Client: The target is a DUF1934 domain-containing protein from Candidatus Avoscillospira.

Target sequence: MKRPVFISLKGTQAYGREEPESIELLTQGTMTGRNGKYAISYEETELTGNAGVTTTFLILNPSRVVLTREGAVRSRMVFAEGIKDESFYDLGFGSLLIGICAQKIEVELGENGGRLHIDYTVEIEQSMSSRNSYEITITPLEEGIPCEEPTEK

Starting binder: SILIQYAKITSKGKSYYFLLIEDSSGKSTIYYYSDDDDDDDDALEYLRRFFARFNPGLPPLFRR

Structure prediction before any mutation:
Amino acid sequence: MKRPVFISLKGTQAYGREEPESIELLTQGTMTGRNGKYAISYEETELTGNAGVTTTFLILNPSRVVLTREGAVRSRMVFAEGIKDESFYDLGFGSLLIGICAQKIEVELGENGGRLHIDYTVEIEQSMSSRNSYEITITPLEEGIPCEEPTEK
Amino acid sequence: SILIQYAKITSKGKSYYFLLIEDSSGKSTIYYYSDDDDDDDDALEYLRRFFARFNPGLPPLFRR
Repeated sequence: MKRPVFISLKGTQAYGREEPESIELLTQGTMTGRNGKYAISYEETELTGNAGVTTTFLILNPSRVVLTREGAVRSRMVFAEGIKDESFYDLGFGSLLIGICAQKIEVELGENGGRLHIDYTVEIEQSMSSRNSYEITITPLEEGIPCEEPTEK
Repeated sequence: SILIQYAKITSKGKSYYFLLIEDSSGKSTIYYYSDDDDDDDDALEYLRRFFARFNPGLPPLFRR
């Protein structure tokens, strides 16, 4: 069942001993799914530099999330607890090997939204790790989408 | 219908705030504010590079 939602995405990143940096994105989007499998999507814009791209977080189970982009840019990144996902990124003049290692995934989602948290590290050419997190909060946009169902009184 | 997006970056003790409003024709306007008086186009480019570091998609690198 697809629903309009409000998405709050908070990301952090730190390299070595440098001070962490953070980003927060607030946007409208959609959520669909049930029974522990969900898709959360939003449109990228000129703000993020990816106008014409739909970004989707696919929650497959409590330990596996896939981030996809479709449209003017196409990409895929897999967060799987304890597993490194490696991909080559084409720079036009060469390529980079990027490794993503998810250390922790917490899924507290239902049909009416909730929370997703991912701790992960990034390796570039097998070196230079960054420590990263996503904290994603999803709330219904429309009145009448129940946080609690009405009960008999 | 109108699309509204808000972004905030915090780096080195400074915060940068961005609001995008996009109308139904797809025309968008971006407003920004920062804690210092450096209010030129560098702030938007910094946001875009910063945002790309959280998703290893094209084209920016995770590091310089």

Consultant: All structures and binding effects here come from computation, not measurement.

Client: How does the first step, p.Glu22Asp + p.Phe51Tyr + p.Leu58Val, alter the interaction?

Consultant: Predicted binding is essentially unaltered, so the starting design remains the reference. On the binder's helix, Tyr51 trades packing against target Leu25 for hydrogen bonds to Tyr42, Glu44 and Arg69, which may be an even exchange. Binder positions 22 and 58 hardly reach the target.

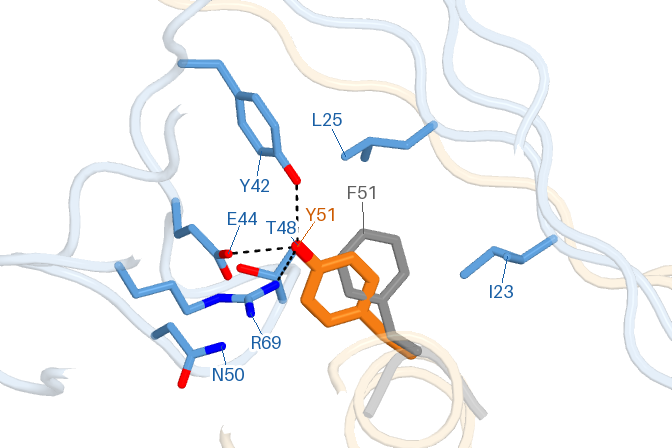
The p.Phe51Tyr site, with the old side chain gray, the new one orange, and target residues including Tyr42, Glu44 and Arg69 blue. Here and below, any dashes link polar atoms that lie close in one sampled model; the discussion ignores those that don't recur across predictions.

Client: Is p.Phe50Ser worse at binding than the reference?

Consultant: No, they're predicted to be comparable. The helix's Phe50 lies against target Glu21, Ser22 and Ile23, while little serine only grazes Ile23. The contacts don't explain why that loss is tolerated.

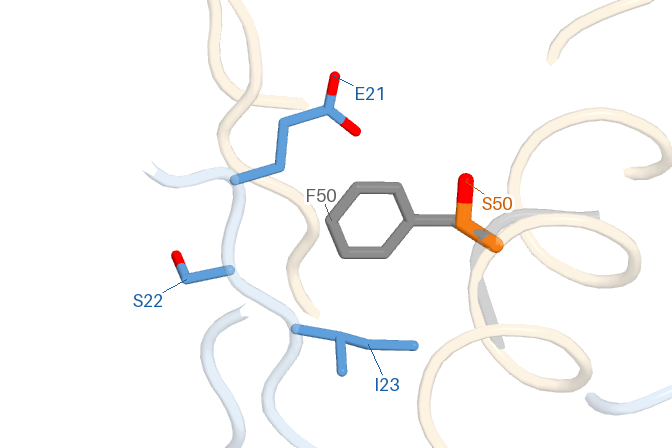
The p.Phe50Ser substitution beside target Glu21, Ser22 and Ile23.

Client: How would you rate p.Phe51Gln?

Consultant: Most likely neutral, by prediction. The binder shifts, and glutamine leaves target Ile23 and Leu25 to hydrogen-bond with the backbone of target Glu46 and Leu47. That perhaps offsets binder Arg48 losing its bonds to Glu46.

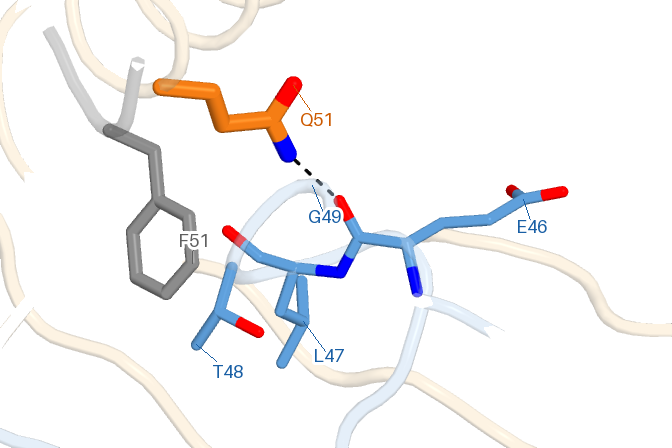
The p.Phe51Gln substitution near target Glu46, Leu47, Thr48 and Gly49, with the old binder overlaid on the new pose.

Client: Does p.Arg48Lys strengthen or weaken the complex?

Consultant: Neither, in the model. Arginine on the binder's helix forms a salt bridge with target Glu46 and a hydrogen bond to its backbone. Lysine keeps the charge but scarcely meets Glu46, so those bonds appear dispensable here.

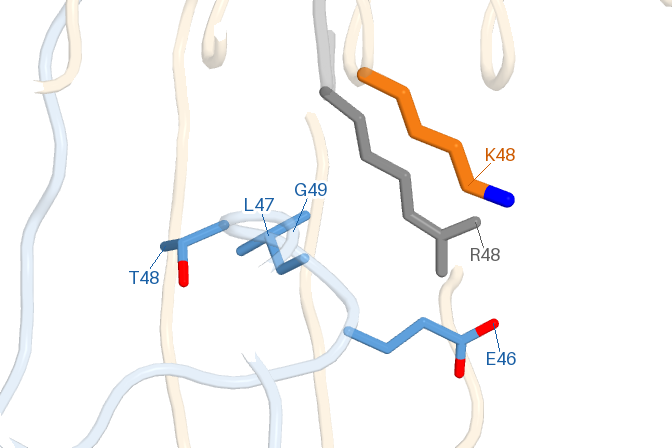
The p.Arg48Lys substitution beside target Glu46 and Gly49.

Client: Does p.Lys8Met + p.Ser11Met + p.Tyr46Met damage binding?

Consultant: It doesn't; computed binding is stable. Position 8, in the binder's first strand, pairs with target Glu24 through the backbone, which methionine can do equally well. Binder Met11 keeps packing on target Glu21 without serine's hydrogen bond, and Met46 gives up only a glancing contact.

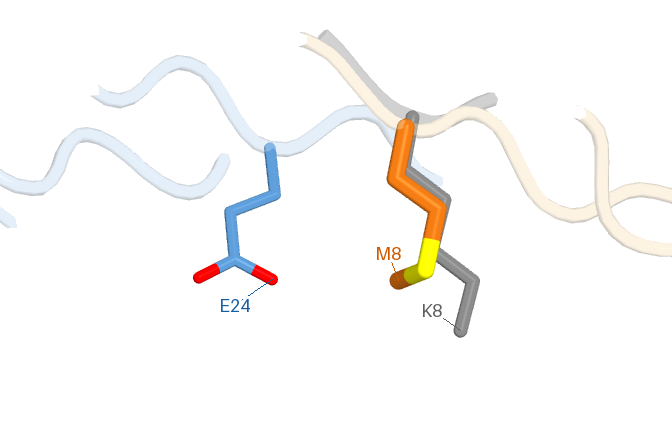
The p.Lys8Met substitution opposite target Glu24.

Client: Is p.Asn55Phe a stronger or weaker binder than the reference?

Consultant: Stronger, as predicted, and it becomes the reference. Asparagine, late in the binder's helix, touched target Arg69 and hydrogen-bonded to Tyr134. Phenylalanine packs against both and also reaches target Leu9 and Leu67. Covering those greasy side chains with a ring probably outweighs the lost polar bond.

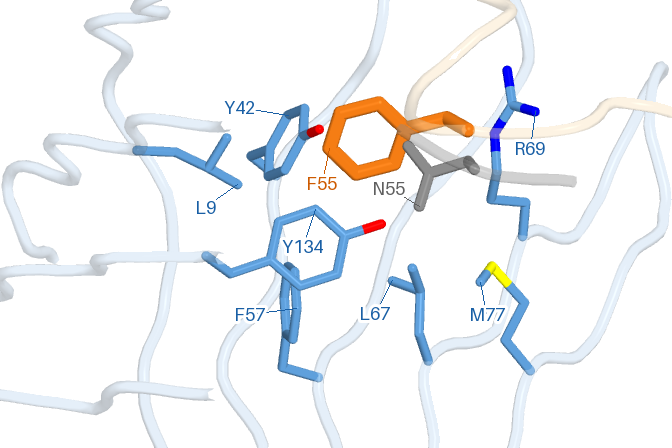
The p.Asn55Phe substitution among target Leu9, Leu67, Arg69 and Tyr134.

Client: What does p.Ile9Leu do to the interaction?

Consultant: The predicted interaction is diminished, so Ile9 stays. Either side chain on this binder strand makes little target contact, but binder Phe50 loses its packing on target Ser22 and Ile23. The effect may be indirect, with isoleucine's branched shape better supporting the strand and its neighbors.

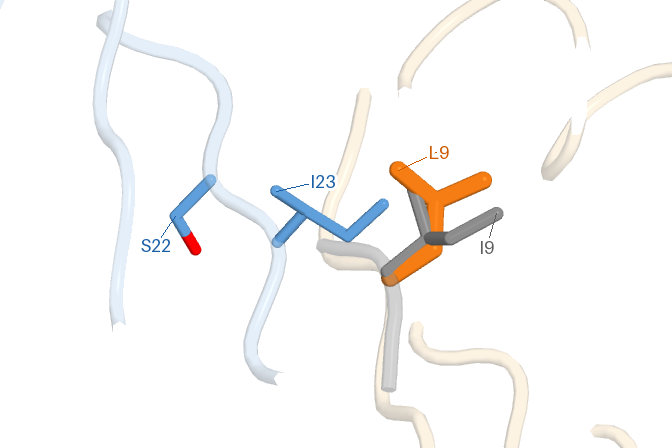
The p.Ile9Leu substitution near target Ser22 and Ile23.

Client: Does p.Leu47Tyr bind worse than the reference?

Consultant: Yes, it's predicted to be worse and is dropped. The binder's helical Leu47 packs against the target's own Leu47. Tyrosine keeps that contact and adds target Ile23, but binder Leu44 loses touch with target Leu47. The bulkier ring may fit this hydrophobic cluster less well.

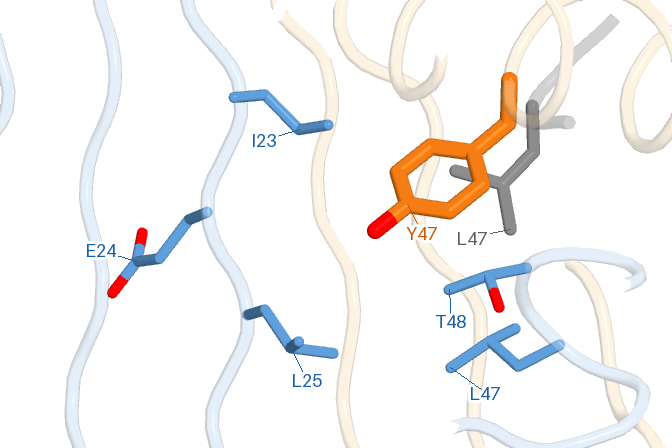
The p.Leu47Tyr substitution beside target Ile23 and Leu47.

Client: How does p.Phe50His rate?

Consultant: Most likely harmful to modelled binding, so Phe50 stays. Histidine replaces packing along target Glu21, Ser22 and Ile23 with a hydrogen bond to Glu21. Lost packing alone is an incomplete explanation, since serine was tolerated, though in an earlier reference.

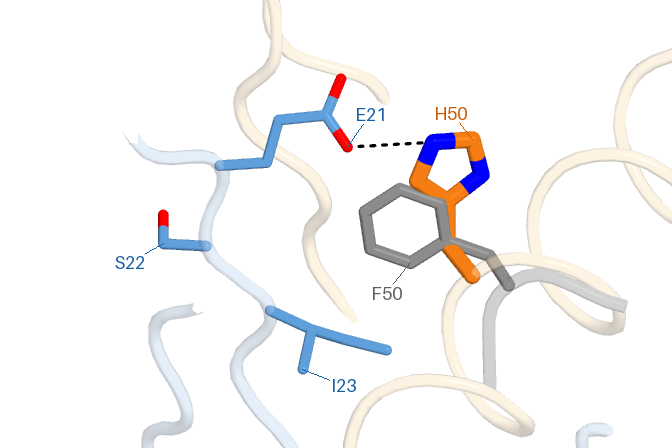
The p.Phe50His substitution beside target Glu21, Ser22 and Ile23.

Client: Does p.Tyr6Ala + p.Arg48Met + p.Phe50Leu strengthen or weaken the complex?

Consultant: It weakens the predicted complex greatly and is discarded. Binder Ala6 preserves strand pairing with target Leu26, but Met48 cannot make arginine's bonds to target Glu46, and Leu50 only brushes target Glu21 and Ile23. The losses may add up; none can be singled out.

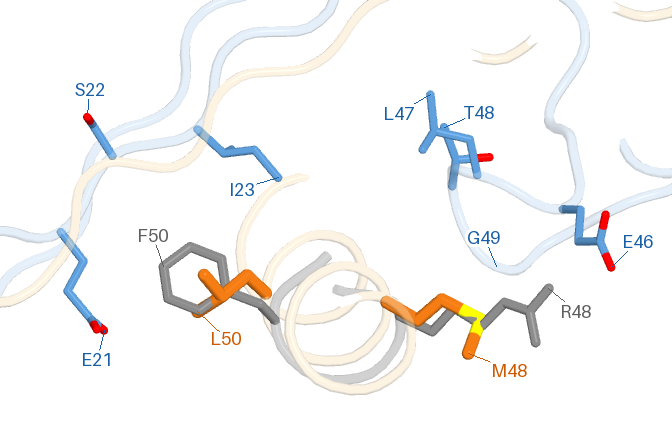
The p.Arg48Met and p.Phe50Leu substitutions near target Glu21, Ile23, Glu46 and Gly49.

Client: Is binding damaged by p.Asp38Val + p.Phe54Ile + p.Pro56Gly?

Consultant: No, predicted binding improves, and this becomes the reference. Binder Ile54 leaves target Gly11, Thr12 and Ile23, keeps Gln13, and packs on Tyr134. In the following loop, Gly56 gives up proline's contacts with target Arg69, Ser75 and Met77, while binder Pro59 gains target Tyr89. Position 38 has no lasting target contact. A smaller side chain and a more flexible turn may help the tail settle, but the credit belongs to the set.

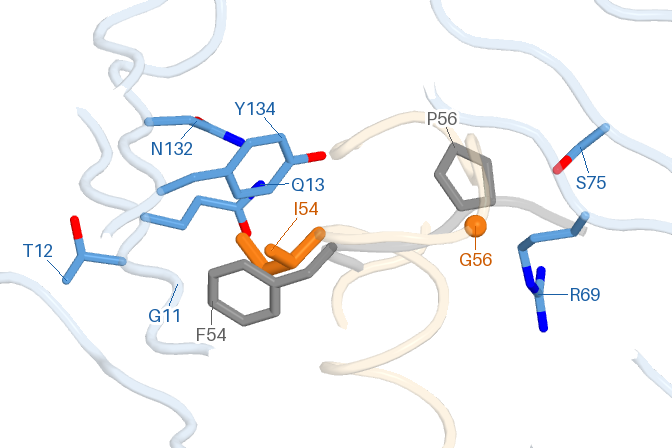
The p.Phe54Ile and p.Pro56Gly substitutions near target Gln13, Arg69, Ser75 and Tyr134.

Client: Is p.Tyr6Trp + p.Arg48Leu + p.Phe50Trp stronger or weaker than that reference?

Consultant: Much weaker by prediction, so it isn't kept. Binder Trp6 still pairs with target Leu26. Leu48 loses the salt bridge to target Glu46, and Trp50 retains only Glu21 from phenylalanine's broad footprint. Extra hydrophobic bulk seems no substitute for fit, though the individual effects are unresolved.

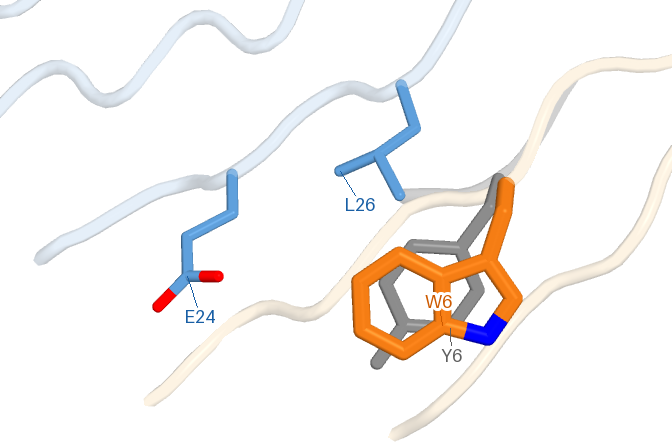
The p.Tyr6Trp substitution near target Glu24 and Leu26.

Client: How does p.Lys8Leu + p.Leu58Met + p.Phe62Trp change the interaction?

Consultant: It leaves the computed interaction about the same, and the reference stands. Binder Leu8 keeps the backbone pairing with target Glu24, and position 58 still only skims target Tyr89. In the tail, Trp62 loses phenylalanine's packing on target Tyr89 and Leu91, suggesting that contact is not essential.

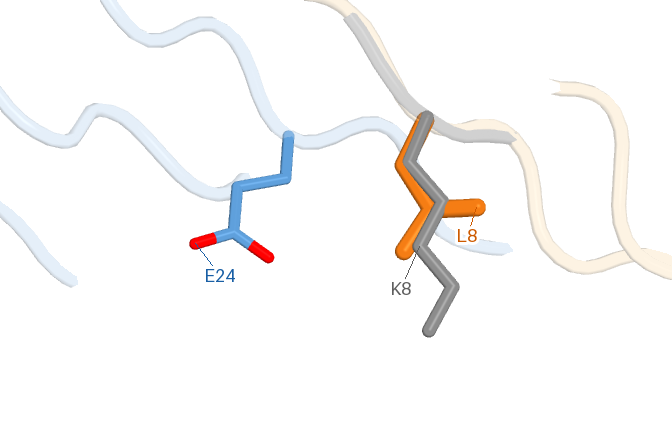
The p.Lys8Leu substitution opposite target Glu24.

Client: Is p.Tyr6Lys + p.Leu47Asp + p.Phe62Tyr worse at binding?

Consultant: Yes, far worse in the prediction, and it is set aside. Binder Lys6 maintains the pairing with target Leu26, while Tyr62 loses target Tyr89 and Leu91. Binder Asp47 no longer packs on target Ile23 and Leu47. A charge facing those nonpolar residues is a plausible cause, though not an isolated one.

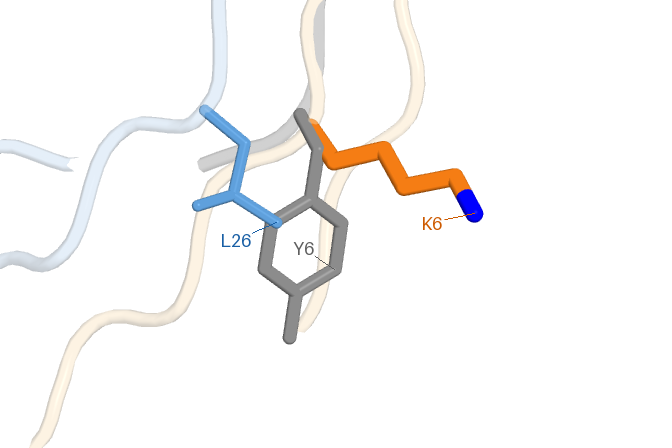
The p.Tyr6Lys substitution opposite target Leu26.

Client: How would you rate p.Phe50His + p.Ile54Met + p.Arg63Tyr?

Consultant: Most likely neutral for predicted binding, leaving the reference in place. Binder His50 again just hydrogen-bonds to target Glu21, and Tyr63 loses arginine's salt bridges to target Glu18 and Glu21. Binder Met54 stretches across target Glu21, Ser22 and Ile23, the surface Phe50 vacates, which could explain why histidine is tolerated this time.

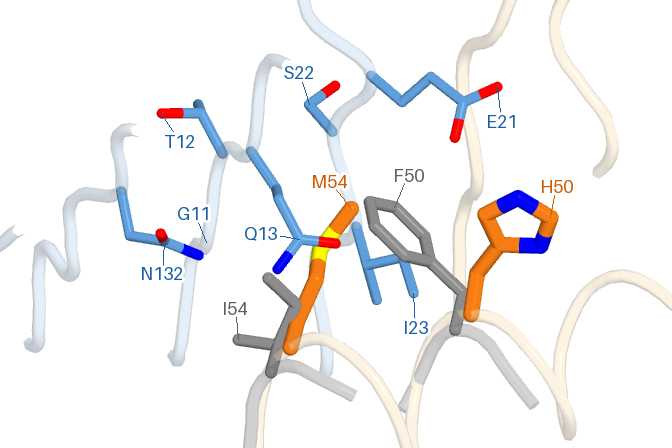
The p.Ile54Met and p.Phe50His substitutions beside target Gln13, Glu21, Ser22 and Ile23.

Client: Does p.Phe18Ile + p.Leu47Tyr + p.Phe51Ser strengthen or weaken the complex?

Consultant: It weakens the modelled complex sharply and isn't carried forward. Ile18, on the binder's second strand, still touches target Leu47, but binder Ala7 and Ile30 no longer do. Binder Ser51 loses the ring's packing on target Ile23, Glu44 and Thr48. Tyr47 was unfavorable alone, and shrinking its neighbors may loosen the cluster further.

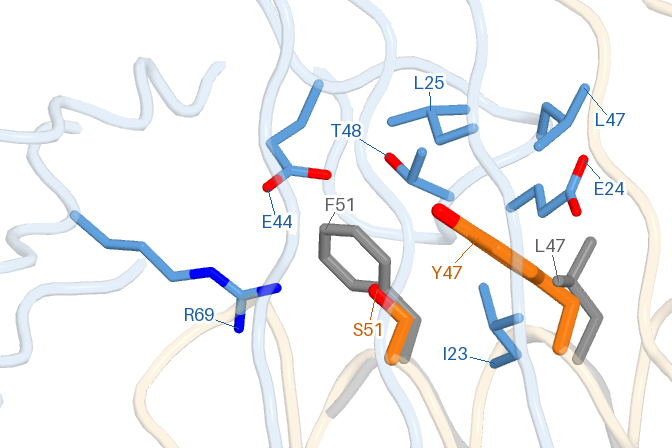
The p.Leu47Tyr and p.Phe51Ser substitutions near target Ile23, Glu44, Leu47 and Thr48.

Client: Does p.Arg63Leu damage binding?

Consultant: It doesn't; expected binding holds steady, and the reference is unchanged. Leucine in the binder's tail loses arginine's packing on target Tyr15 and its salt bridges to Glu18 and Glu21. Such bridges may be worth little when water competes for the charges.

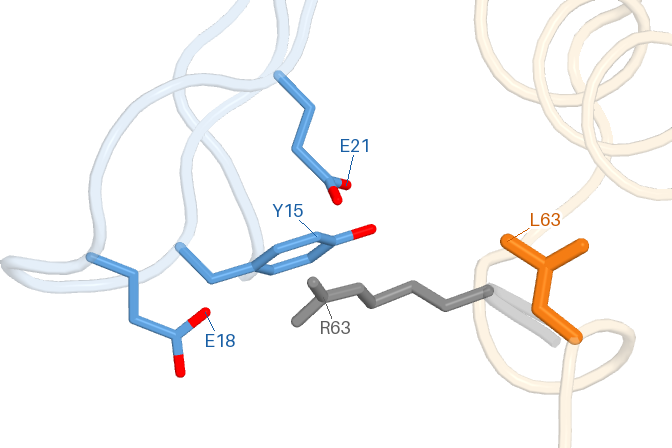
The p.Arg63Leu substitution near target Tyr15, Glu18 and Glu21.

Client: Which design comes out best overall?

Consultant: The one carrying p.Asp38Val + p.Phe54Ile + p.Asn55Phe + p.Pro56Gly. It is predicted to bind far better than the start, with a confidently modelled interface.

Final binder: SILIQYAKITSKGKSYYFLLIEDSSGKSTIYYYSDDDVDDDDALEYLRRFFARIFGGLPPLFRR

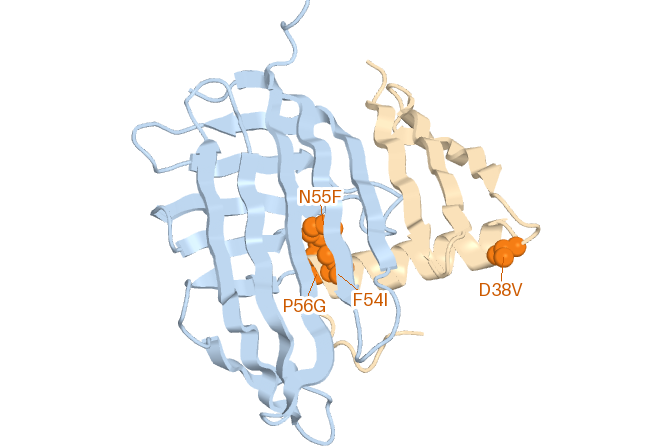
The whole final complex, with the target pale blue, the binder pale orange, and side chains that differ from the start as orange spheres.

Client: What does this target want from a binder?

Consultant: The predictions favor a strand paired with target Ser22, Glu24 and Leu26, beside a helix that covers hydrophobic patches. The clearest gain is phenylalanine at binder position 55, against target Leu9, Leu67 and Tyr134. They also favor binder Ile9, Leu47 facing target Ile23 and Leu47, and Phe50 along the target's strand edge. Ile54 and Gly56 are supported only together with Val38.

Binder positions 8, 58 and 63 look permissive, and 51 accepts phenylalanine, tyrosine or glutamine. Keeping Tyr6 and a positive charge at 48 is prudent, although the evidence comes from combined substitutions. The predictions argue against leucine at 9, tyrosine and probably aspartate at 47, and histidine at 50 unless a neighbor takes over the packing.